# Side-chain swaps in a minibinder against ribosomal protein L17

Target, 50S ribosomal protein L17 from Candidatus Roizmanbacteria: MLVRKLAKNFIVNAKLETTLKKAKVLKSVIESLVEKSKIETEANKNYLLKHLGDKKLIRQMFKEVGSGFKDRVGGYLRIVRLGIQRADGTETARLEWTRPIVIEEKTPKKTNG

Starting binder, 63 residues: SKETLAKFQDLLEIMLKIFDEGDYGVDDKDDQDEMEDLMTDAIISLIKFIKRYEKLLEEEEQQ

A model of the two together, with the target as the first chain:
């Protein structure tokens, strides 16, 4: 599911540029994931695993994202409109955390050739 | 009930898959844009509904 791929990408990179429509949906989806990351229960772990499919990322969400927003309800992400940057007139936007959140998820990969 | 909640969560997954494909069988760009906007609003509203419903179920369990 592309929405889940984009959600993972945003969480790892702390930024994502996409269409405004996708950014609106992603903001709503990711904020639900943030709410679940505030309290480490088995139900919340299963919810995050179903949507993200990555145990290392989920652990970092509980450690960094949930704790980073523990004192807040809502307001975790913001959408920055970038205007029309595509020839078909599609509006793009950047999705951002409203606080500094850092996820160390990437591992180096070697490619032959 | 928790069974009803699971049905709404399944519905959300179906709607997200349709949104990912983005094919509504329309040729006009303005019609396609309108369908995408309506689907975007519908998904956001369903997420809000599910969030509220979860809270109501939690409150019921505490009584």
């Amino acid at each position: 599911m592309l929405v889940r791929k984009l959600a993972k990408n945003f969480i790892v990179n702390a930024k994502l540029e996409t269409t405004l429509k996708k950014a609106k949906v992603l903001k709503s989806v990711i904020e639900s994931l943030v709410e679940k990351s505030k309290i480490e229960t088995e139900a919340n772990k299963n919810y995050l695993l179903k949507h993200l499919g990555d145990k290392k990322l989920i652990r970092q969400m509980f450690k960094e994202v949930g704790s980073g927003f523990k004192d807040r309800v809502g307001g975790y992400l913001r959408i920055v409109r970038l205007g029309i940057q595509r020839a078909d007139g599609t509006e793009t936007a950047r999705l951002e955390w409203t606080r500094p959140i850092v996820i160390e998820e990437k591992t180096p990969k070697k490619t032959n050739g | 009930s928790k069974e009803t909640l699971a049905k709404f969560q399944d519905l959300l997954e179906i709607m997200l898959k349709i949104f990912d494909e983005g094919d509504y069988g329309v040729d006009d760009k303005d019609d396609q844009d309108e369908m995408e906007d309506l689907m975007t609003d519908a998904i956001i509203s369903l997420i809000k509904f599910i969030k509220r419903y979860e809270k109501l179920l939690e409150e019921e369990e505490q009584q």

The site is mostly helical and rich in lysine. Binder helix 1 lies against the target's Met1, Leu2 and Val3 and reaches Lys22 and Val25, while helix 2 runs from target Lys21 past Ser28 and Val29 to Lys36. All structures and outcomes here are computed by structure prediction, and none is measured in the laboratory. Each round is compared with the parent sequence, the best design up to that point.

## Helix 2 along target Lys21 to Val29

Round 1, K29R/I44W, is predicted to diminish binding sharply. In the parent, binder Lys29 hydrogen-bonds to the backbone of target Asp88, and Ile44 rests against target Lys24. The variant has no reliable placement, so crowding by the large tryptophan is only a possibility.

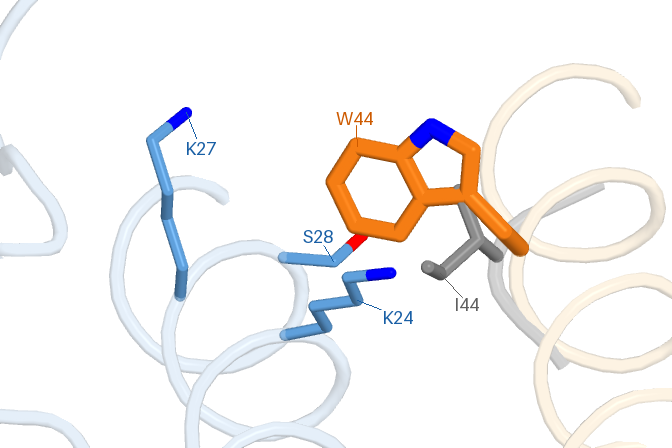
I44W overlaid on the parent's pose near target Lys24, Lys27 and Ser28, with the old side chain gray, the new one orange and target residues blue. Each close-up shows one of several predicted models, with close polar atoms joined by dashes; the description keeps to bonds found in a majority of the models.

In round 2, D33F/I44Y is predicted to be very harmful. Phenylalanine cannot keep binder Asp33's salt bridge to target Lys21, and position 44 again receives an aromatic ring. Either could explain why the complex becomes uncertain.

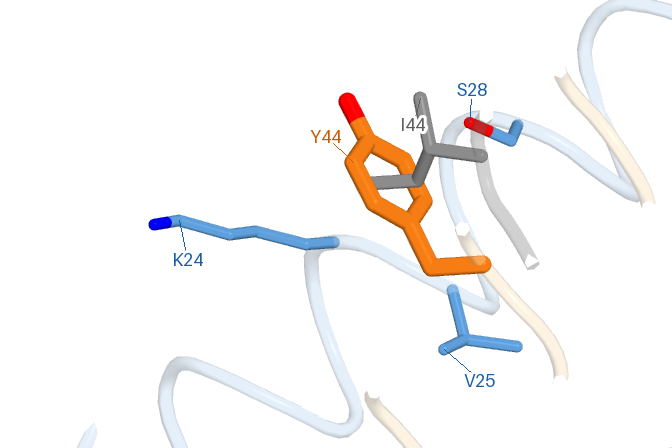
I44Y beside target Lys24, Val25 and Ser28.

E36K/I47V, in round 3, brings a large predicted loss of binding. Binder Glu36 pairs with target Lys21, which a lysine would probably repel, and valine has less reach than Ile47 toward target Ser28 and Val29. The model gives no dependable arrangement for checking either idea.

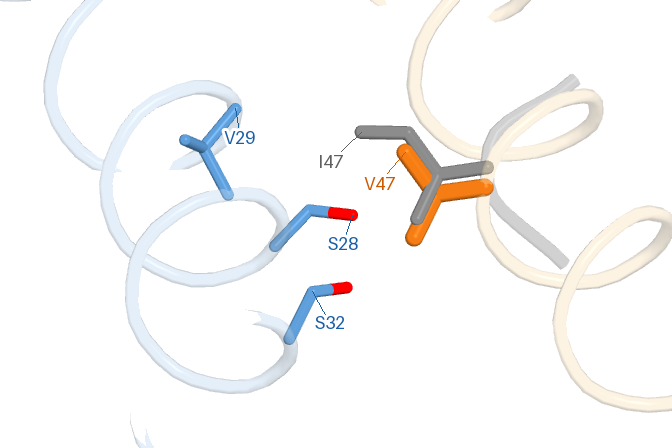
I47V with target Ser28, Val29 and Ser32.

## Both helices, from target Met1 to His51

Round 4, E13M/I44P, is predicted to boost binding. Binder Glu13 touches target Met1 and forms a salt bridge with Arg4, whereas Met13 lies against Lys50 and His51. Position 44 moves from target Lys24 to Ser28. Binder Leu12 gains target His51 and Leu16 gains Val29, while Leu16 and Lys17 leave Met1 and Asp33 loses its bridge to Lys21. The binder appears to settle into more nonpolar packing, though neither swap can be credited alone. Both enter the parent sequence.

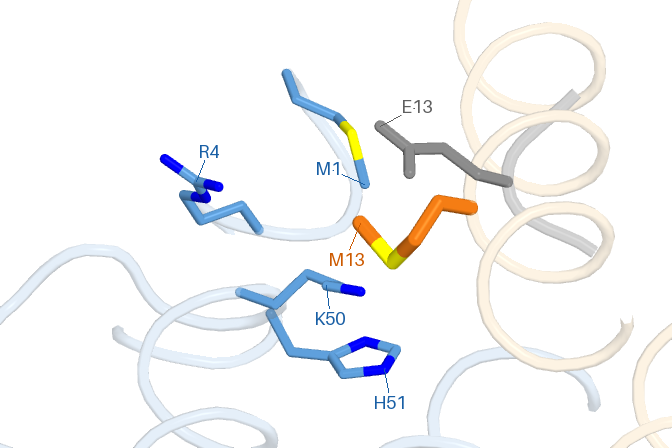
E13M among target Met1, Arg4, Lys50 and His51.

For round 5, I43E/I47M, the prediction is much weaker binding. The binder's isoleucines cover target Val25, Ser28 and Val29, and without them no trustworthy complex emerges. A charge against Val25 is plausibly costly, although the methionine may contribute.

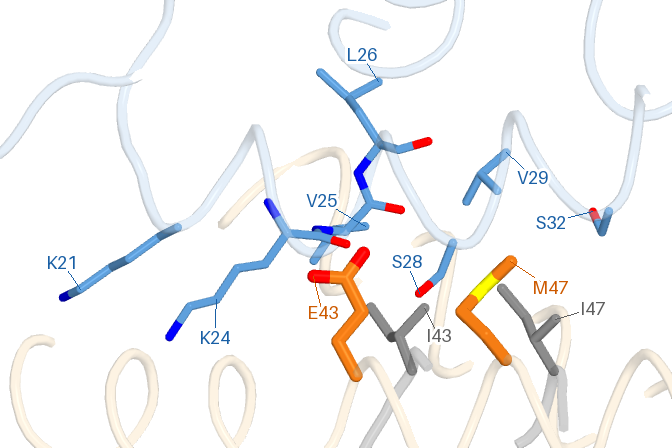
I43E and I47M overlaid on the parent's pose near target Val25, Ser28 and Val29.

## Charged contacts at target Lys21, Glu35, Lys36 and Lys50

Round 6 tries D10E/D33E, which is predicted to be harmless. Binder position 10 loses its salt bridge to target Lys50, while the longer Glu33 turns a faint contact with target Lys21 into a bridge. The changes may cancel, or both may matter little. The parent is retained.

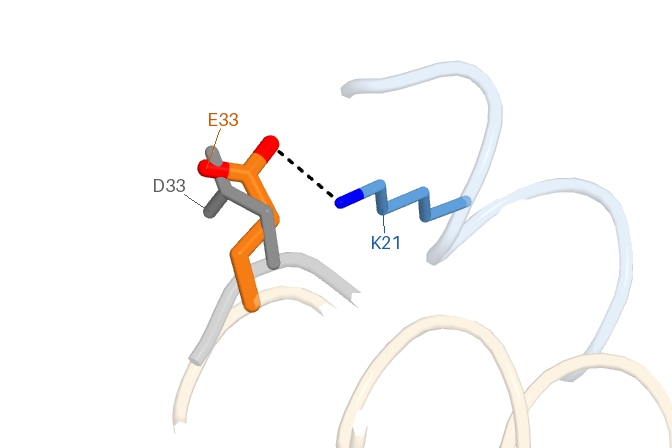
D33E next to target Lys21.

K51P/E54R, in round 7, is predicted to be severely harmful. Binder Lys51 and Glu54 form salt bridges with target Glu35 and Lys36, respectively. Proline removes one charge and may distort the helix, and arginine reverses the other. The variant cannot be placed with confidence.

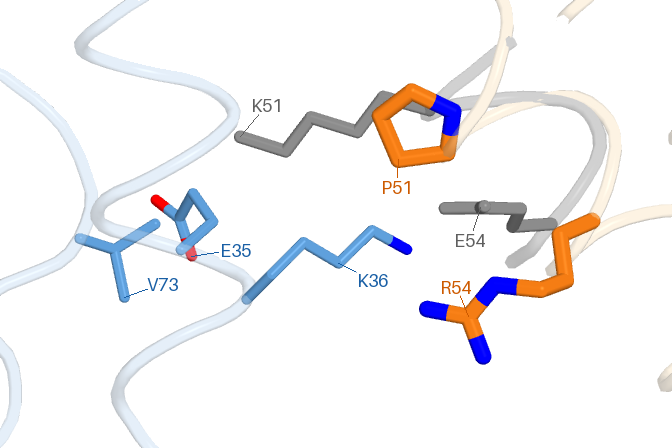
K51P and E54R overlaid on the parent's pose with target Glu35, Lys36 and Val73.

Predicted binding falls steeply with M13Q/E54N in round 8. Binder Gln13 still lies against target Lys50 and hydrogen-bonds to His51 where methionine packed, while Asn54 only grazes target Lys36. Binder Glu36 also loses packing with target Lys21. The new hydrogen bond apparently cannot make up for the lost packing and salt bridge.

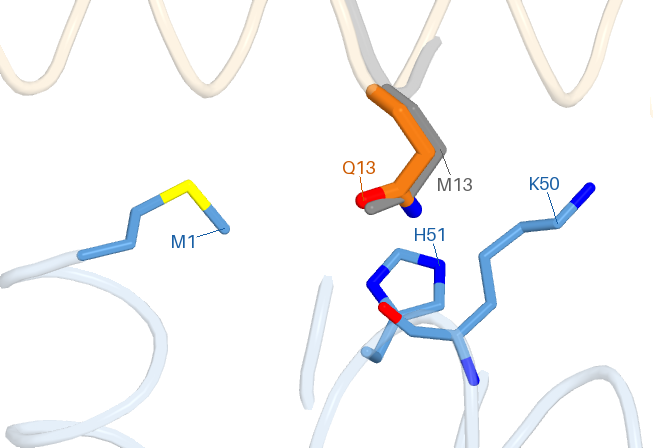
M13Q with target Met1, Lys50 and His51.

Round 9, D33E/E54A, is predicted to diminish binding. Binder Glu33 only brushes target Lys21, as aspartate does, and Ala54 loses target Lys36. Binder Thr40 also shifts from target Val25 to Lys24, and Leu16 regains Met1. Because D33E belongs to a neutral pair in round 6, the missing bridge to Lys36 is the likelier cause.

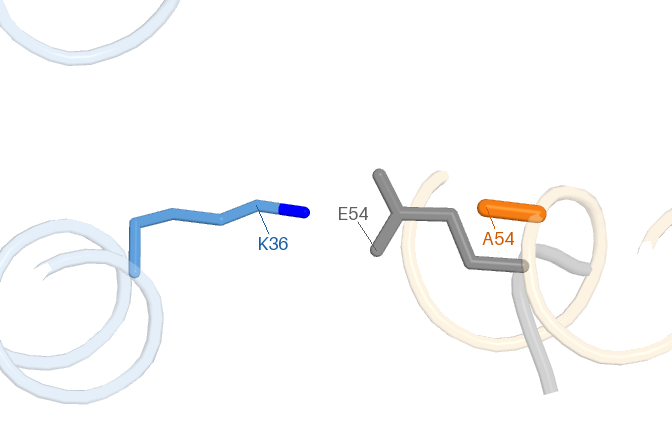
E54A opposite target Lys36.

## The target's N-terminus and the surfaces at Lys21 and Tyr47

In round 10, A6L/T40V is predicted to be helpful. Binder Leu6 just reaches target Lys50, where alanine has no lasting contact. Val40 keeps threonine's contact with target Lys21 and exchanges Val25 for Lys24, and binder Gln9 gains target Tyr47. Replacing a hydroxyl with a methyl may suit the lysines' hydrocarbon stems, but the swaps are not tested separately. Both are carried forward.

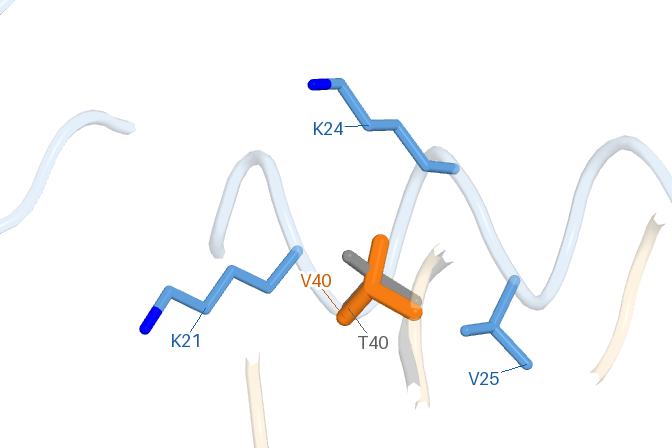
T40V among target Lys21, Lys24 and Val25.

Round 11, D10S/D20A, leaves predicted binding about the same. Binder Ser10 gives up the bridge to target Lys50. Ala20 loses aspartate's hydrogen bonds to the backbone of target Leu2 and Val3 and only skims residues 1 to 3. These polar contacts seem dispensable, perhaps because water competes for them. The parent stays.

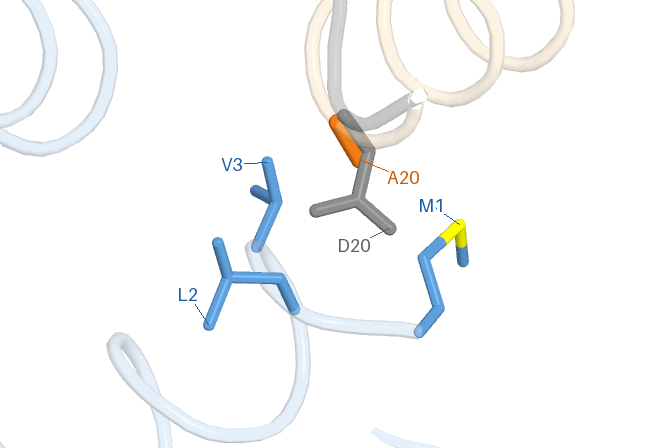
D20A beside target Met1, Leu2 and Val3.

S1D/E36S, in round 12, is predicted to be harmful. Binder position 1 is clear of the target in both forms, whereas the short, neutral Ser36 loses glutamate's salt bridge and most of its contact with target Lys21. That loss probably outweighs a new hydrogen bond from binder Gln9 to target Lys50 and new packing of Phe19 against Lys21.

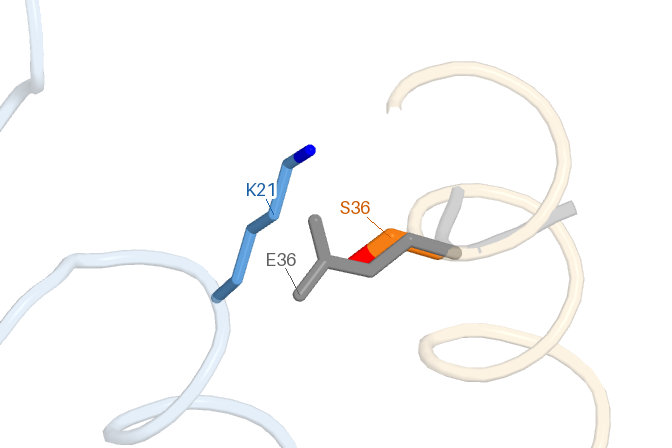
E36S near target Lys21.

With Q9M/P44F, round 13 is predicted to diminish binding greatly. The parent's Gln9 rests on target Tyr47 and its Pro44 on Ser28, but the variant finds no convincing placement. As in rounds 1 and 2, a ring at position 44 may be too bulky, although it is always accompanied by another swap.

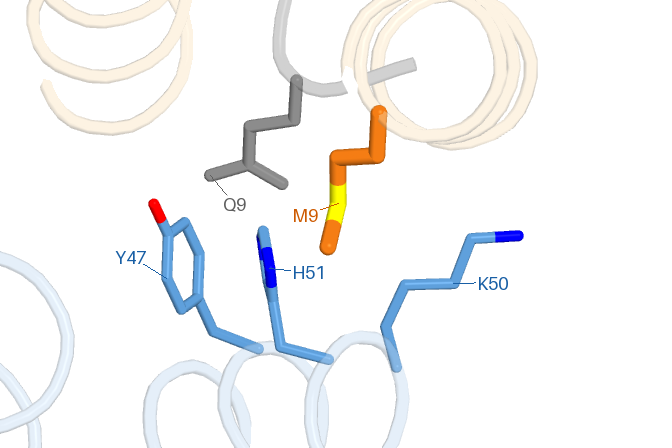
Q9M with target Tyr47, Lys50 and His51.

Round 14, L16V/E36I, is predicted to be strongly harmful. Binder Val16 touches target Val3 in place of leucine's contact with Val29, and Ile36 makes only slight contact with target Lys21, without a salt bridge. The drop exceeds that of round 12, suggesting that shortening Leu16 adds a cost, though isoleucine may also fit worse than serine.

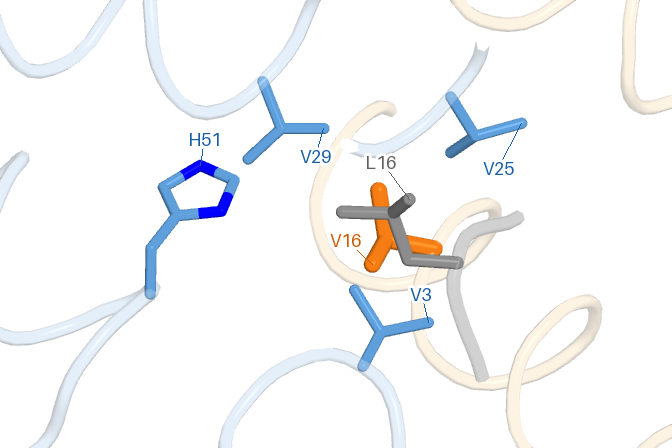
L16V among target Val3, Val25, Val29 and His51.

## The edges of the interface

K7M/L46F, in round 15, is predicted to boost binding. Neither binder position touches the target consistently before or after, and the only gain is packing between binder Lys51 and target Glu35. The contacts do not really explain the result, which may reflect an effect within the binder. Both swaps join the parent sequence.

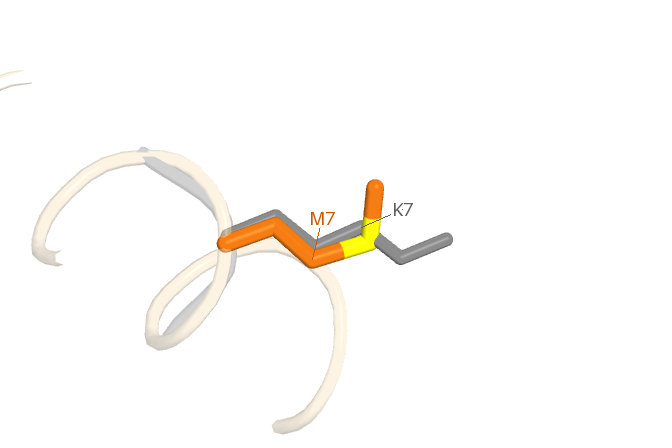
K7M, with no target residue near enough to be drawn.

Round 16, E21K/D33E, is predicted to be harmless. Binder position 21 stays off the target with either charge, and Glu33 bridges to target Lys21, which aspartate scarcely reaches. Binder Lys17 regains target Met1, while Lys51 loses its packing with Glu35. An extra bridge to Lys21 again seems to add little, and the parent stands.

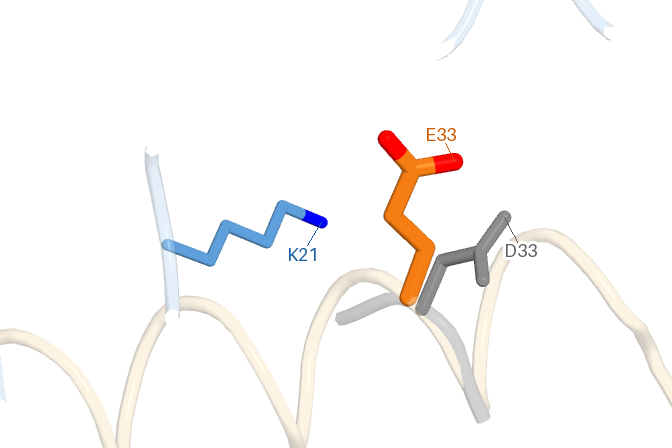
D33E alongside target Lys21.

In round 17, K2R/Q9E makes no appreciable difference to predicted binding. Binder position 2 remains away from the target, and Glu9 lies against target Tyr47 as glutamine does, so this contact may depend more on shape than on charge. The swaps are not kept.

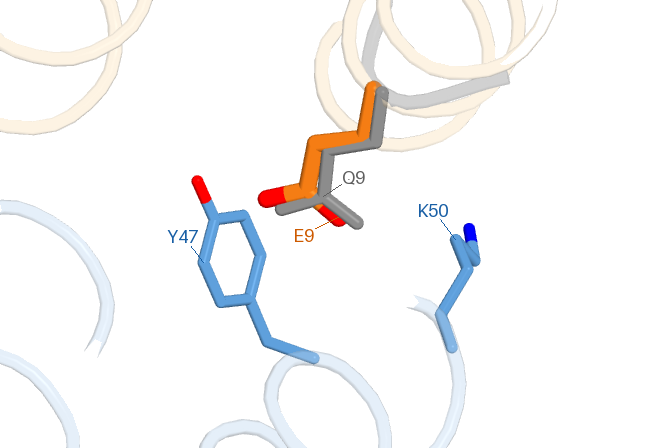
Q9E with target Tyr47 and Lys50.

## What the target favors

The best design comes from round 15 and carries A6L/K7M/E13M/T40V/I44P/L46F. It is predicted to bind far better than the starting binder, with a confidently modelled interface.

Its sequence: SKETLLMFQDLLMIMLKIFDEGDYGVDDKDDQDEMEDLMVDAIPSFIKFIKRYEKLLEEEEQQ

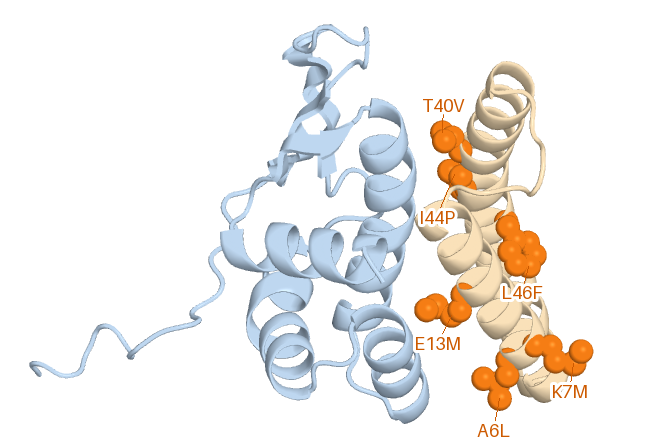
The whole final complex, with the target pale blue, the binder pale orange and side chains that differ from the start as orange spheres.

The predictions favor a nonpolar center flanked by complementary charges, although paired swaps make each position's share an inference. On binder helix 1, Leu12 and Met13 cover target His51, with Met13 also against Lys50. Leu16 reaches Met1 and Val29, and Phe19 meets Val3, Lys22 and Val25, though Leu12 and Phe19 are never varied. On helix 2, the favored design has Val40 against the target's Lys21 and Lys24, Ile43 and Ile47 over Val25 and Val29, and a compact Pro44 at Ser28.

Glutamates at binder positions 36 and 54, facing target Lys21 and Lys36, are the best-supported charges, since every variant replacing either is predicted to bind less well. Binder Asp37 and Lys51 add bridges to target Lys21 and Glu35, while the polar contacts of Asp10 and Asp20 appear optional. The predictions argue against removing or reversing the two glutamates' charges and, less directly, against an aromatic ring at 44, a polar residue at 13 or 43, a shorter side chain at 16 and proline at 51.